The target is a zinc ribbon domain-containing protein from Methanosphaera sp.: MNICQSCSIPLYDKYKGTNKDASLSNEYCKYCYENGEFKEDRTLEEEIEHLIPMYIDDRDISEEEARVELRKILSPLKRWSKN

The starting binder was a 126-residue nanobody: QVQLQESGGGLVQAGGSLRLSCAASGNIFSVVEYGWYRQAPGKERELVASIDRLGDTEYADSVKGRFTISRDNAKNTVYLQMNSLKPEDTAVYYCAALKYTLKLGGGTSTVEWGYWGQGTQVTVSS

In silico complex, binder last:
Amino acid sequence: MNICQSCSIPLYDKYKGTNKDASLSNEYCKYCYENGEFKEDRTLEEEIEHLIPMYIDDRDISEEEARVELRKILSPLKRWSKN
Amino acid sequence: QVQLQESGGGLVQAGGSLRLSCAASGNIFSVVEYGWYRQAPGKERELVASIDRLGDTEYADSVKGRFTISRDNAKNTVYLQMNSLKPEDTAVYYCAALKYTLKLGGGTSTVEWGYWGQGTQVTVSS
């Protein structure tokens, strides 16, 4: 199963973003990517901060622990690996 | 955690209308999609309608053209407008929220309907 190379969400067809030619993206989801462009111009650090509230939901961990874990999840993804 | 509270159910005659409301609270920024499910006695729970945070909607074939899902982000509330109601629409209607779970270690992150309201009864009489 492919995952969004920006935010890691599973890339079922309903979640796929769009390329500039309106075809479905096989790399990025619709929440991150539309018409060939990322919807938010963020650094990896900004994306980690954005995801902390969602990540710590259901988890008994600190925000600092969540930052460490989110970096491990996100840093290998295509969008972030060329920072 | 997300809490969901339904309201607006009741008894209505066939051909009538109802509007259900679902108020969401808690860590609602983690919710990527809201949905209405229904379950009639002795039947499986079925998706009726869903709306994501971009406003994209899906509907069960049995309710297309009659039901409309919408959301008011300022009130953190999701609505189901039900028109042209039929006796077969009789069910308990549940609000649900799609839980997104990130995974460590290269495992696939998941999406699943992980948050549910208590349900509200809709009864359509002939």

Residues are numbered sequentially along each chain, not by an antibody scheme. In the starting model, the binder's CDR3 lay across a largely nonpolar surface formed by the target's loop residue Ile9 and helical residues Tyr15, Met54, Tyr55 and Ile73. CDR2 met the target's Lys14, Lys30 and Tyr31, while CDR1 reached its Pro53, Met54 and Asp57. All structures and binding effects were computed, not measured.

## Leucine 102 to valine

The variant with leucine 102 changed to valine in CDR3 was predicted to bind less tightly than the starting design. Leu102 had packed against the target's Met54, Tyr55 and Ile73, with a backbone hydrogen bond to Arg59. The shorter valine may not have reached that surface, but no reliable pose emerged to show this.

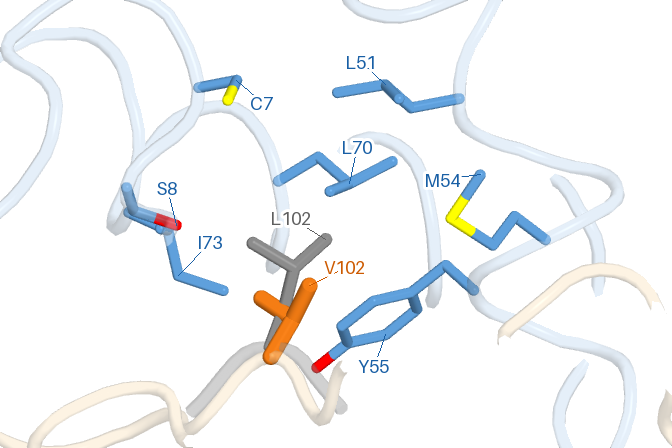
Leucine 102 to valine, with the old side chain gray, the new one orange, and target residues including Met54, Tyr55 and Ile73 blue. Here and below, any dashes link polar atoms that lie close in one sampled model; only those that persist from model to model count as bonds in the text.

## Tyrosine 100 to leucine

Changing tyrosine 100 to leucine in CDR3 destabilized the modelled complex. Tyr100 had rested on the target's Ile9 and Met54 and hydrogen-bonded to the backbone of Cys7 and Ile9. Leucine lacks both ring and hydroxyl, and the variant's placement was too uncertain to tell which mattered.

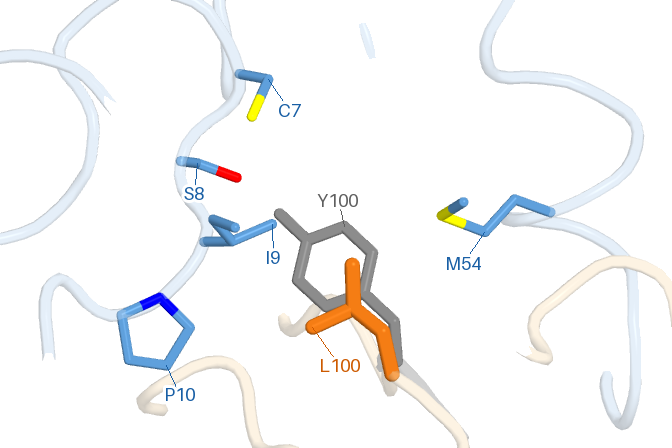
Tyrosine 100 to leucine, near the target's Cys7, Ile9 and Met54.

## Leucine 98 to phenylalanine

The binder with leucine 98 changed to phenylalanine fell far short of the starting design in predicted binding. This CDR3 leucine had only grazed the target's Tyr15. A bulky ring might have disturbed the loop's shape, though without a dependable pose that remained a guess.

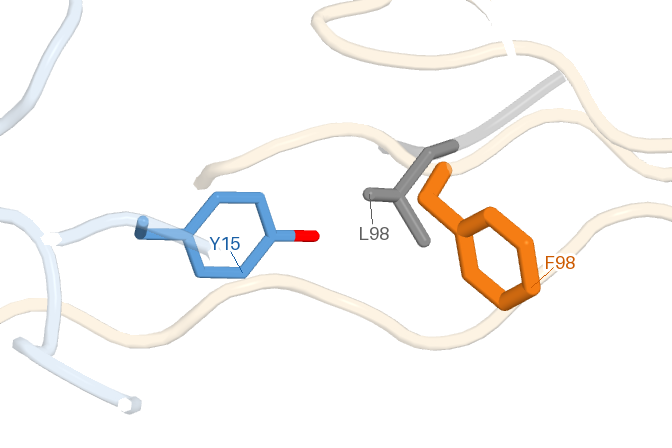
Leucine 98 to phenylalanine, beside the target's Tyr15.

## Valine 111 to leucine

When valine 111 in CDR3 became leucine, predicted binding improved. Valine had touched the target's Ile9 and Tyr15, whereas leucine met Pro10 and Tyr15, its extra reach probably suiting this nonpolar patch. The binder's Glu33 also gained a hydrogen bond to the target's Tyr15, while its Gln1 lost one to Asp58. This variant became the best design so far.

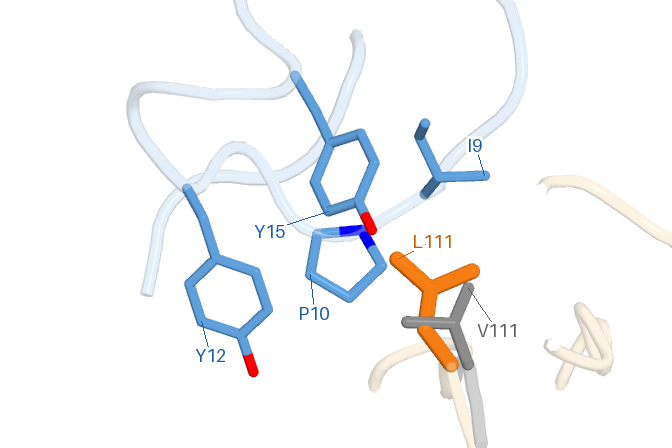
Valine 111 to leucine, among the target's Ile9, Pro10, Tyr12 and Tyr15.

## Leucine 54 to tryptophan

With leucine 54 changed to tryptophan in CDR2, the binder was expected to grip less tightly than the best design so far. Leucine had packed on the target's Lys30 and Tyr31, but tryptophan lay against Tyr31 and Lys39. The binder's Glu33 switched from the target's Lys14 and Tyr15 to Lys30 and Tyr31, and its Asp52 lost a salt bridge to Lys30. The large ring apparently upset the surrounding polar network.

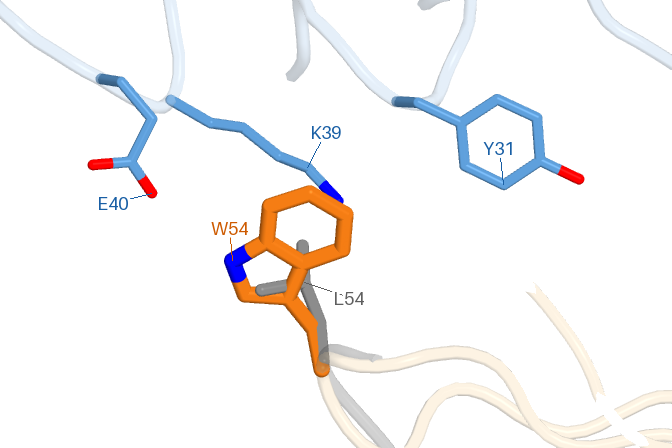
Leucine 54 to tryptophan near the target's Tyr31 and Lys39, with the old binder overlaid on the new pose.

## Serine 109 to leucine

The serine 109 to leucine variant was predicted to bind less tightly. This CDR3 serine had hydrogen-bonded to the target's Ser8, which a leucine side chain cannot do. Leucine instead met the target's Tyr55 and Ile73, and the binder's Tyr100, Leu102 and Leu104 each lost a contact, suggesting an unsettled loop.

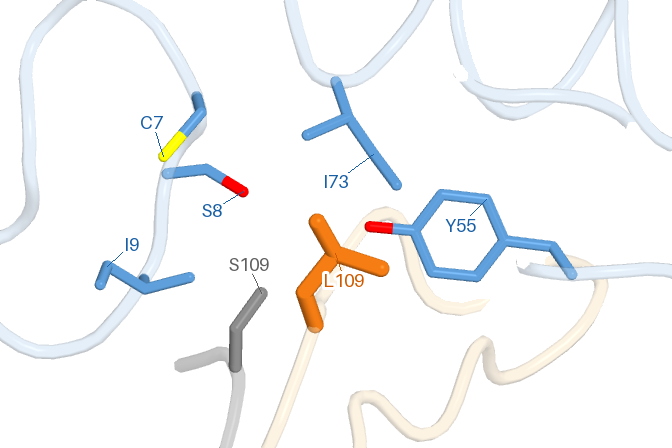
Serine 109 to leucine, with the target's Ser8, Tyr55 and Ile73.

## Leucine 54 to glycine

Replacing leucine 54 with glycine made the modelled complex less stable. Packing on the target's Lys30 and Tyr31 vanished, as did the hydrogen bond from the binder's Asp52 to Tyr31. Since tryptophan had also fared worse, the position seemed to need moderate bulk.

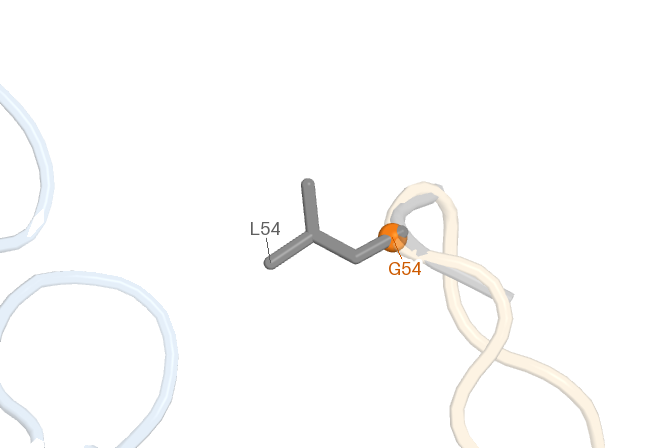
Leucine 54 to glycine, with the old binder overlaid on the new pose and no target residue near enough to draw.

## Phenylalanine 29 to serine

The binder with phenylalanine 29 changed to serine in CDR1 was predicted to outbind the best design so far. The ring had touched the target's Pro53 and Met54, and serine kept only Met54. These contacts did not explain the gain, although a smaller residue may have let the loop settle more easily. Ser29 was carried forward with Leu111.

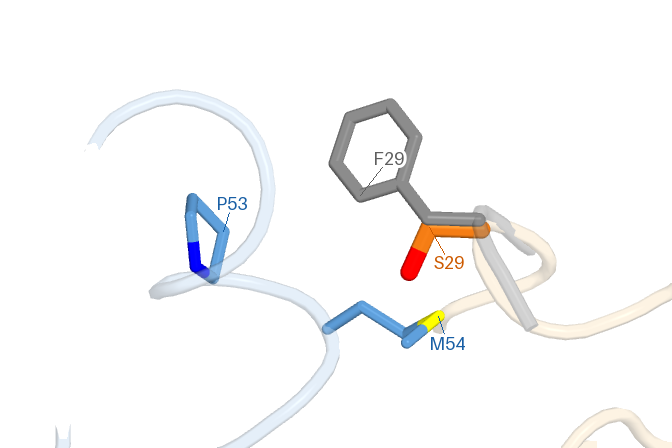
Phenylalanine 29 to serine, beside the target's Pro53 and Met54.

## Leucine 111 to phenylalanine

When leucine 111 became phenylalanine, predicted binding weakened sharply. Both side chains touched the target's Ile9, Pro10 and Tyr15. Elsewhere, hydrogen bonds appeared, but the binder's Ser29, Asp52 and Thr108 lost packing. A patch that preferred leucine to valine may have been too tight for a rigid ring.

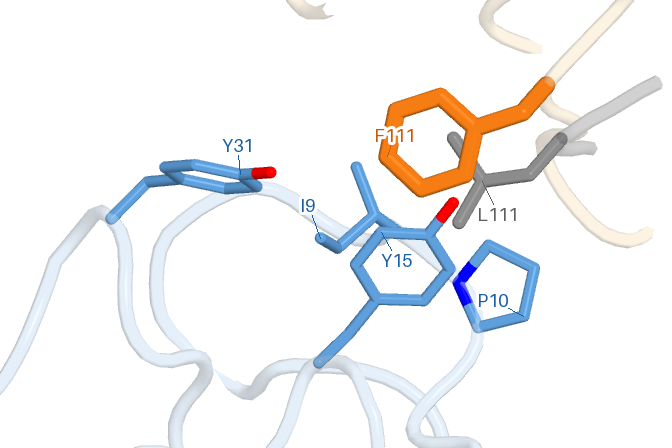
Leucine 111 to phenylalanine, against the target's Ile9, Pro10 and Tyr15.

## Tyrosine 100 to threonine

Changing tyrosine 100 to threonine loosened the binder's predicted grip. Threonine hardly reached the target's Ile9 and Met54 and lost the hydrogen bond to the Cys7 backbone. The binder's Leu102 also slipped off the target's Ile73. Like leucine, threonine probably could not replace the ring's broad face.

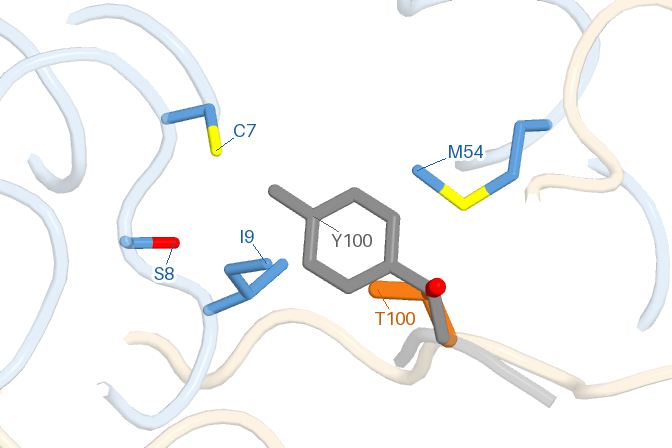
Tyrosine 100 to threonine, near the target's Cys7, Ile9 and Met54.

## Arginine 53 to lysine

The arginine 53 to lysine variant was expected to bind about as well as the best design so far. This CDR2 substitution kept the positive charge and turned a glancing contact with the target's Tyr31 into packing, while the binder's Glu33 lost its hydrogen bond to Tyr15. These changes may have offset each other, and Arg53 stayed.

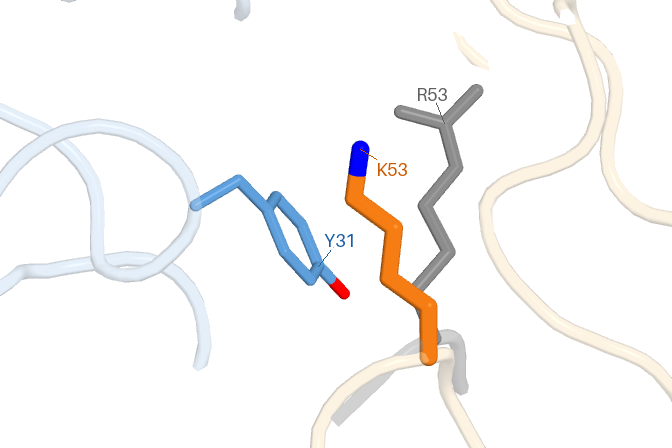
Arginine 53 to lysine, beside the target's Tyr31.

## Asparagine 27 to phenylalanine

Substituting asparagine 27 with phenylalanine in CDR1 destabilized the predicted complex. The ring spread over the target's Pro53, Met54 and Asp57 but gave up asparagine's hydrogen bond to Asp57, and the binder's Ser29 lost contact with Met54. A polar partner likely suited the charged aspartate better.

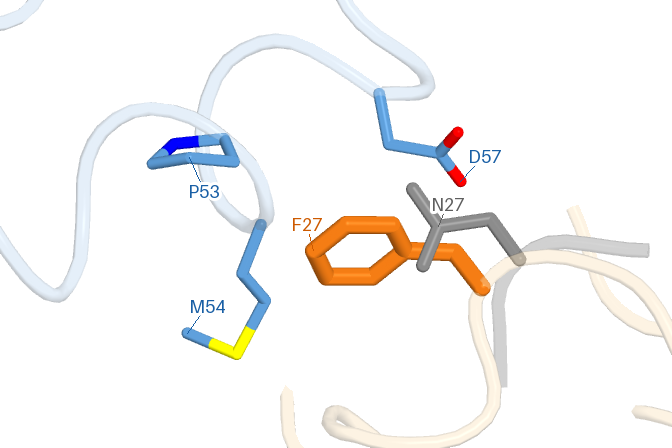
Asparagine 27 to phenylalanine, with the target's Pro53, Met54 and Asp57.

## Leucine 102 to tyrosine

The binder with leucine 102 changed to tyrosine greatly underperformed the best design so far in predicted binding. Tyrosine kept leucine's contacts and added the target's Leu70, but the binder's Leu104 came away from Glu69 and Lys72 on the same target helix. Together with the valine result, this suggested a pocket sized for leucine.

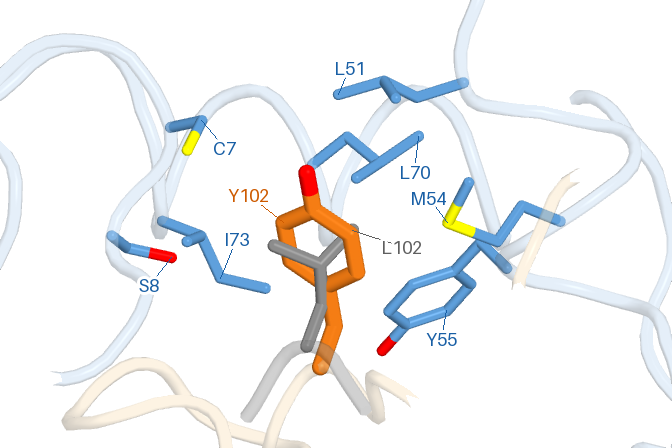
Leucine 102 to tyrosine, among the target's Met54, Tyr55, Leu70 and Ile73.

## Tyrosine 100 to phenylalanine

When tyrosine 100 became phenylalanine, computed binding improved. The hydrogen bond to the target's Cys7 backbone disappeared, but the ring stayed on Ile9 and Met54 and also met Ser8. The binder's Val32 and Glu33 gained packing on the target's Ile9 and Tyr15, respectively, though its Thr108 lost contacts. The ring, rather than the hydroxyl, thus appeared to be what mattered. Phe100 joined Ser29 and Leu111 in the best design so far.

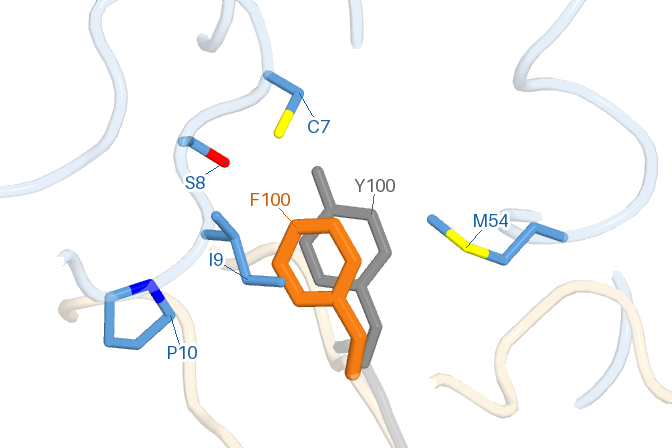
Tyrosine 100 to phenylalanine, against the target's Ser8, Ile9 and Met54.

## Leucine 54 to tyrosine

With leucine 54 changed to tyrosine, the binder was predicted to grip far less tightly. Tyrosine hydrogen-bonded to the target's Tyr31 backbone but, like tryptophan, traded Lys30 for Lys39. The binder's Glu33 again abandoned the target's Lys14 and Tyr15, a rearrangement that the new bond apparently could not repay.

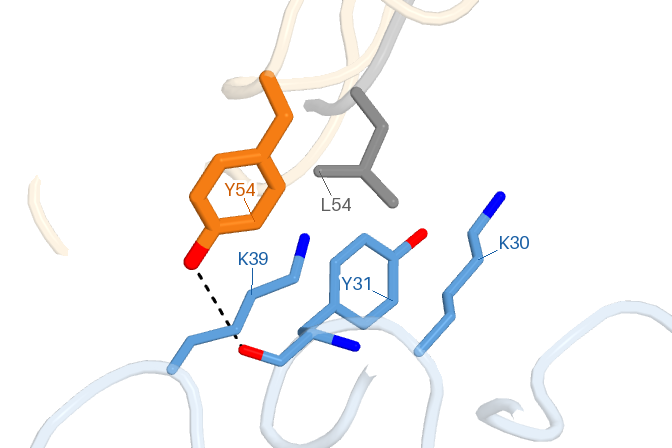
Leucine 54 to tyrosine, with the target's Lys30, Tyr31 and Lys39.

## Serine 109 to glutamine

The serine 109 to glutamine variant was expected to bind more weakly. Although polar, glutamine only packed against the target's Ser8 without hydrogen-bonding to it, and the binder's Phe100 lost contact with Met54. As with leucine, a longer side chain seemed a poor replacement for serine's short hydroxyl.

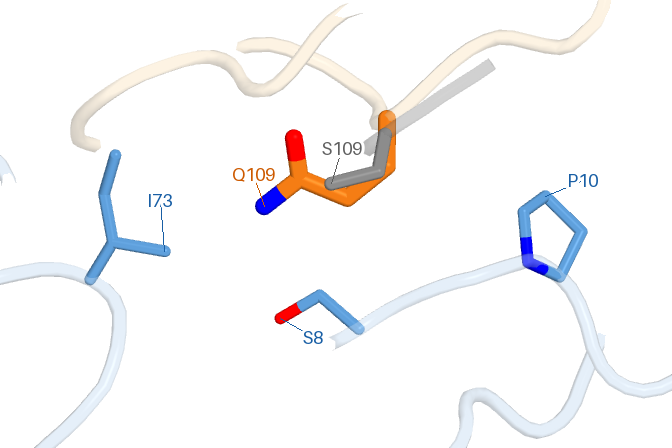
Serine 109 to glutamine, near the target's Ser8, Pro10 and Ile73.

## Phenylalanine 100 to glutamate

Changing phenylalanine 100 to glutamate strongly destabilized the modelled complex. Of the ring's target partners, Ser8, Ile9 and Met54, only Ile9 remained, and the binder's Ser29, Val32 and Glu33 lost packing too. Placing a charge on this nonpolar surface probably added to the cost of removing the ring.

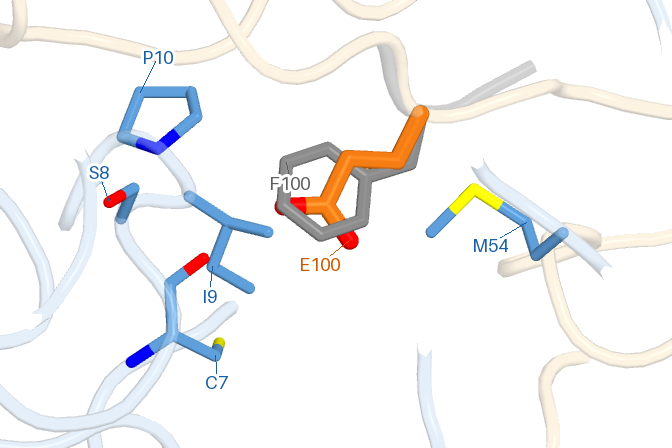
Phenylalanine 100 to glutamate, near the target's Ser8, Ile9 and Met54.

## What this target wants

The best design overall combined phenylalanine 29 to serine, tyrosine 100 to phenylalanine and valine 111 to leucine. It had a confidently modelled interface and was predicted to bind far better than the starting design.

Its sequence was: QVQLQESGGGLVQAGGSLRLSCAASGNISSVVEYGWYRQAPGKERELVASIDRLGDTEYADSVKGRFTISRDNAKNTVYLQMNSLKPEDTAVYYCAALKFTLKLGGGTSTLEWGYWGQGTQVTVSS

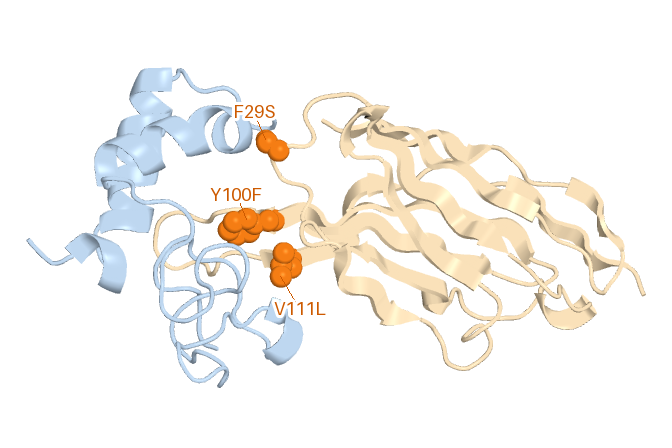
The final complex, with the target pale blue, the binder pale orange and the substituted side chains as orange spheres.

The predictions favored closely fitted nonpolar side chains in the binder's CDR3: Phe100 on the target's Ile9 and Met54, Leu102 on Met54, Tyr55 and Ile73, and Leu111 on Ile9, Pro10, Tyr12 and Tyr15. In CDR2, they favored the medium-sized Leu54 against the target's Lys30 and Tyr31.

Around this core, small polar residues did best at binder positions 27, 29 and 109, hydrogen-bonding to the target's Asp57, Met54 backbone and Ser8, respectively. Binder position 53 accepted either arginine or lysine. Salt bridges, never tested by direct substitution, joined the binder's Glu33 and Glu58 to the target's Lys14, Asp52 and Asp56 to Lys30, and Lys99 to Asp58.

The predictions argued against aromatic rings at binder positions 27, 54, 98, 102 and 111, against shrinking Leu54 or Leu102, against lengthening Ser109, and against removing the ring at 100, especially for a negative charge. An added contact was seldom worth disturbing those its neighbors already made.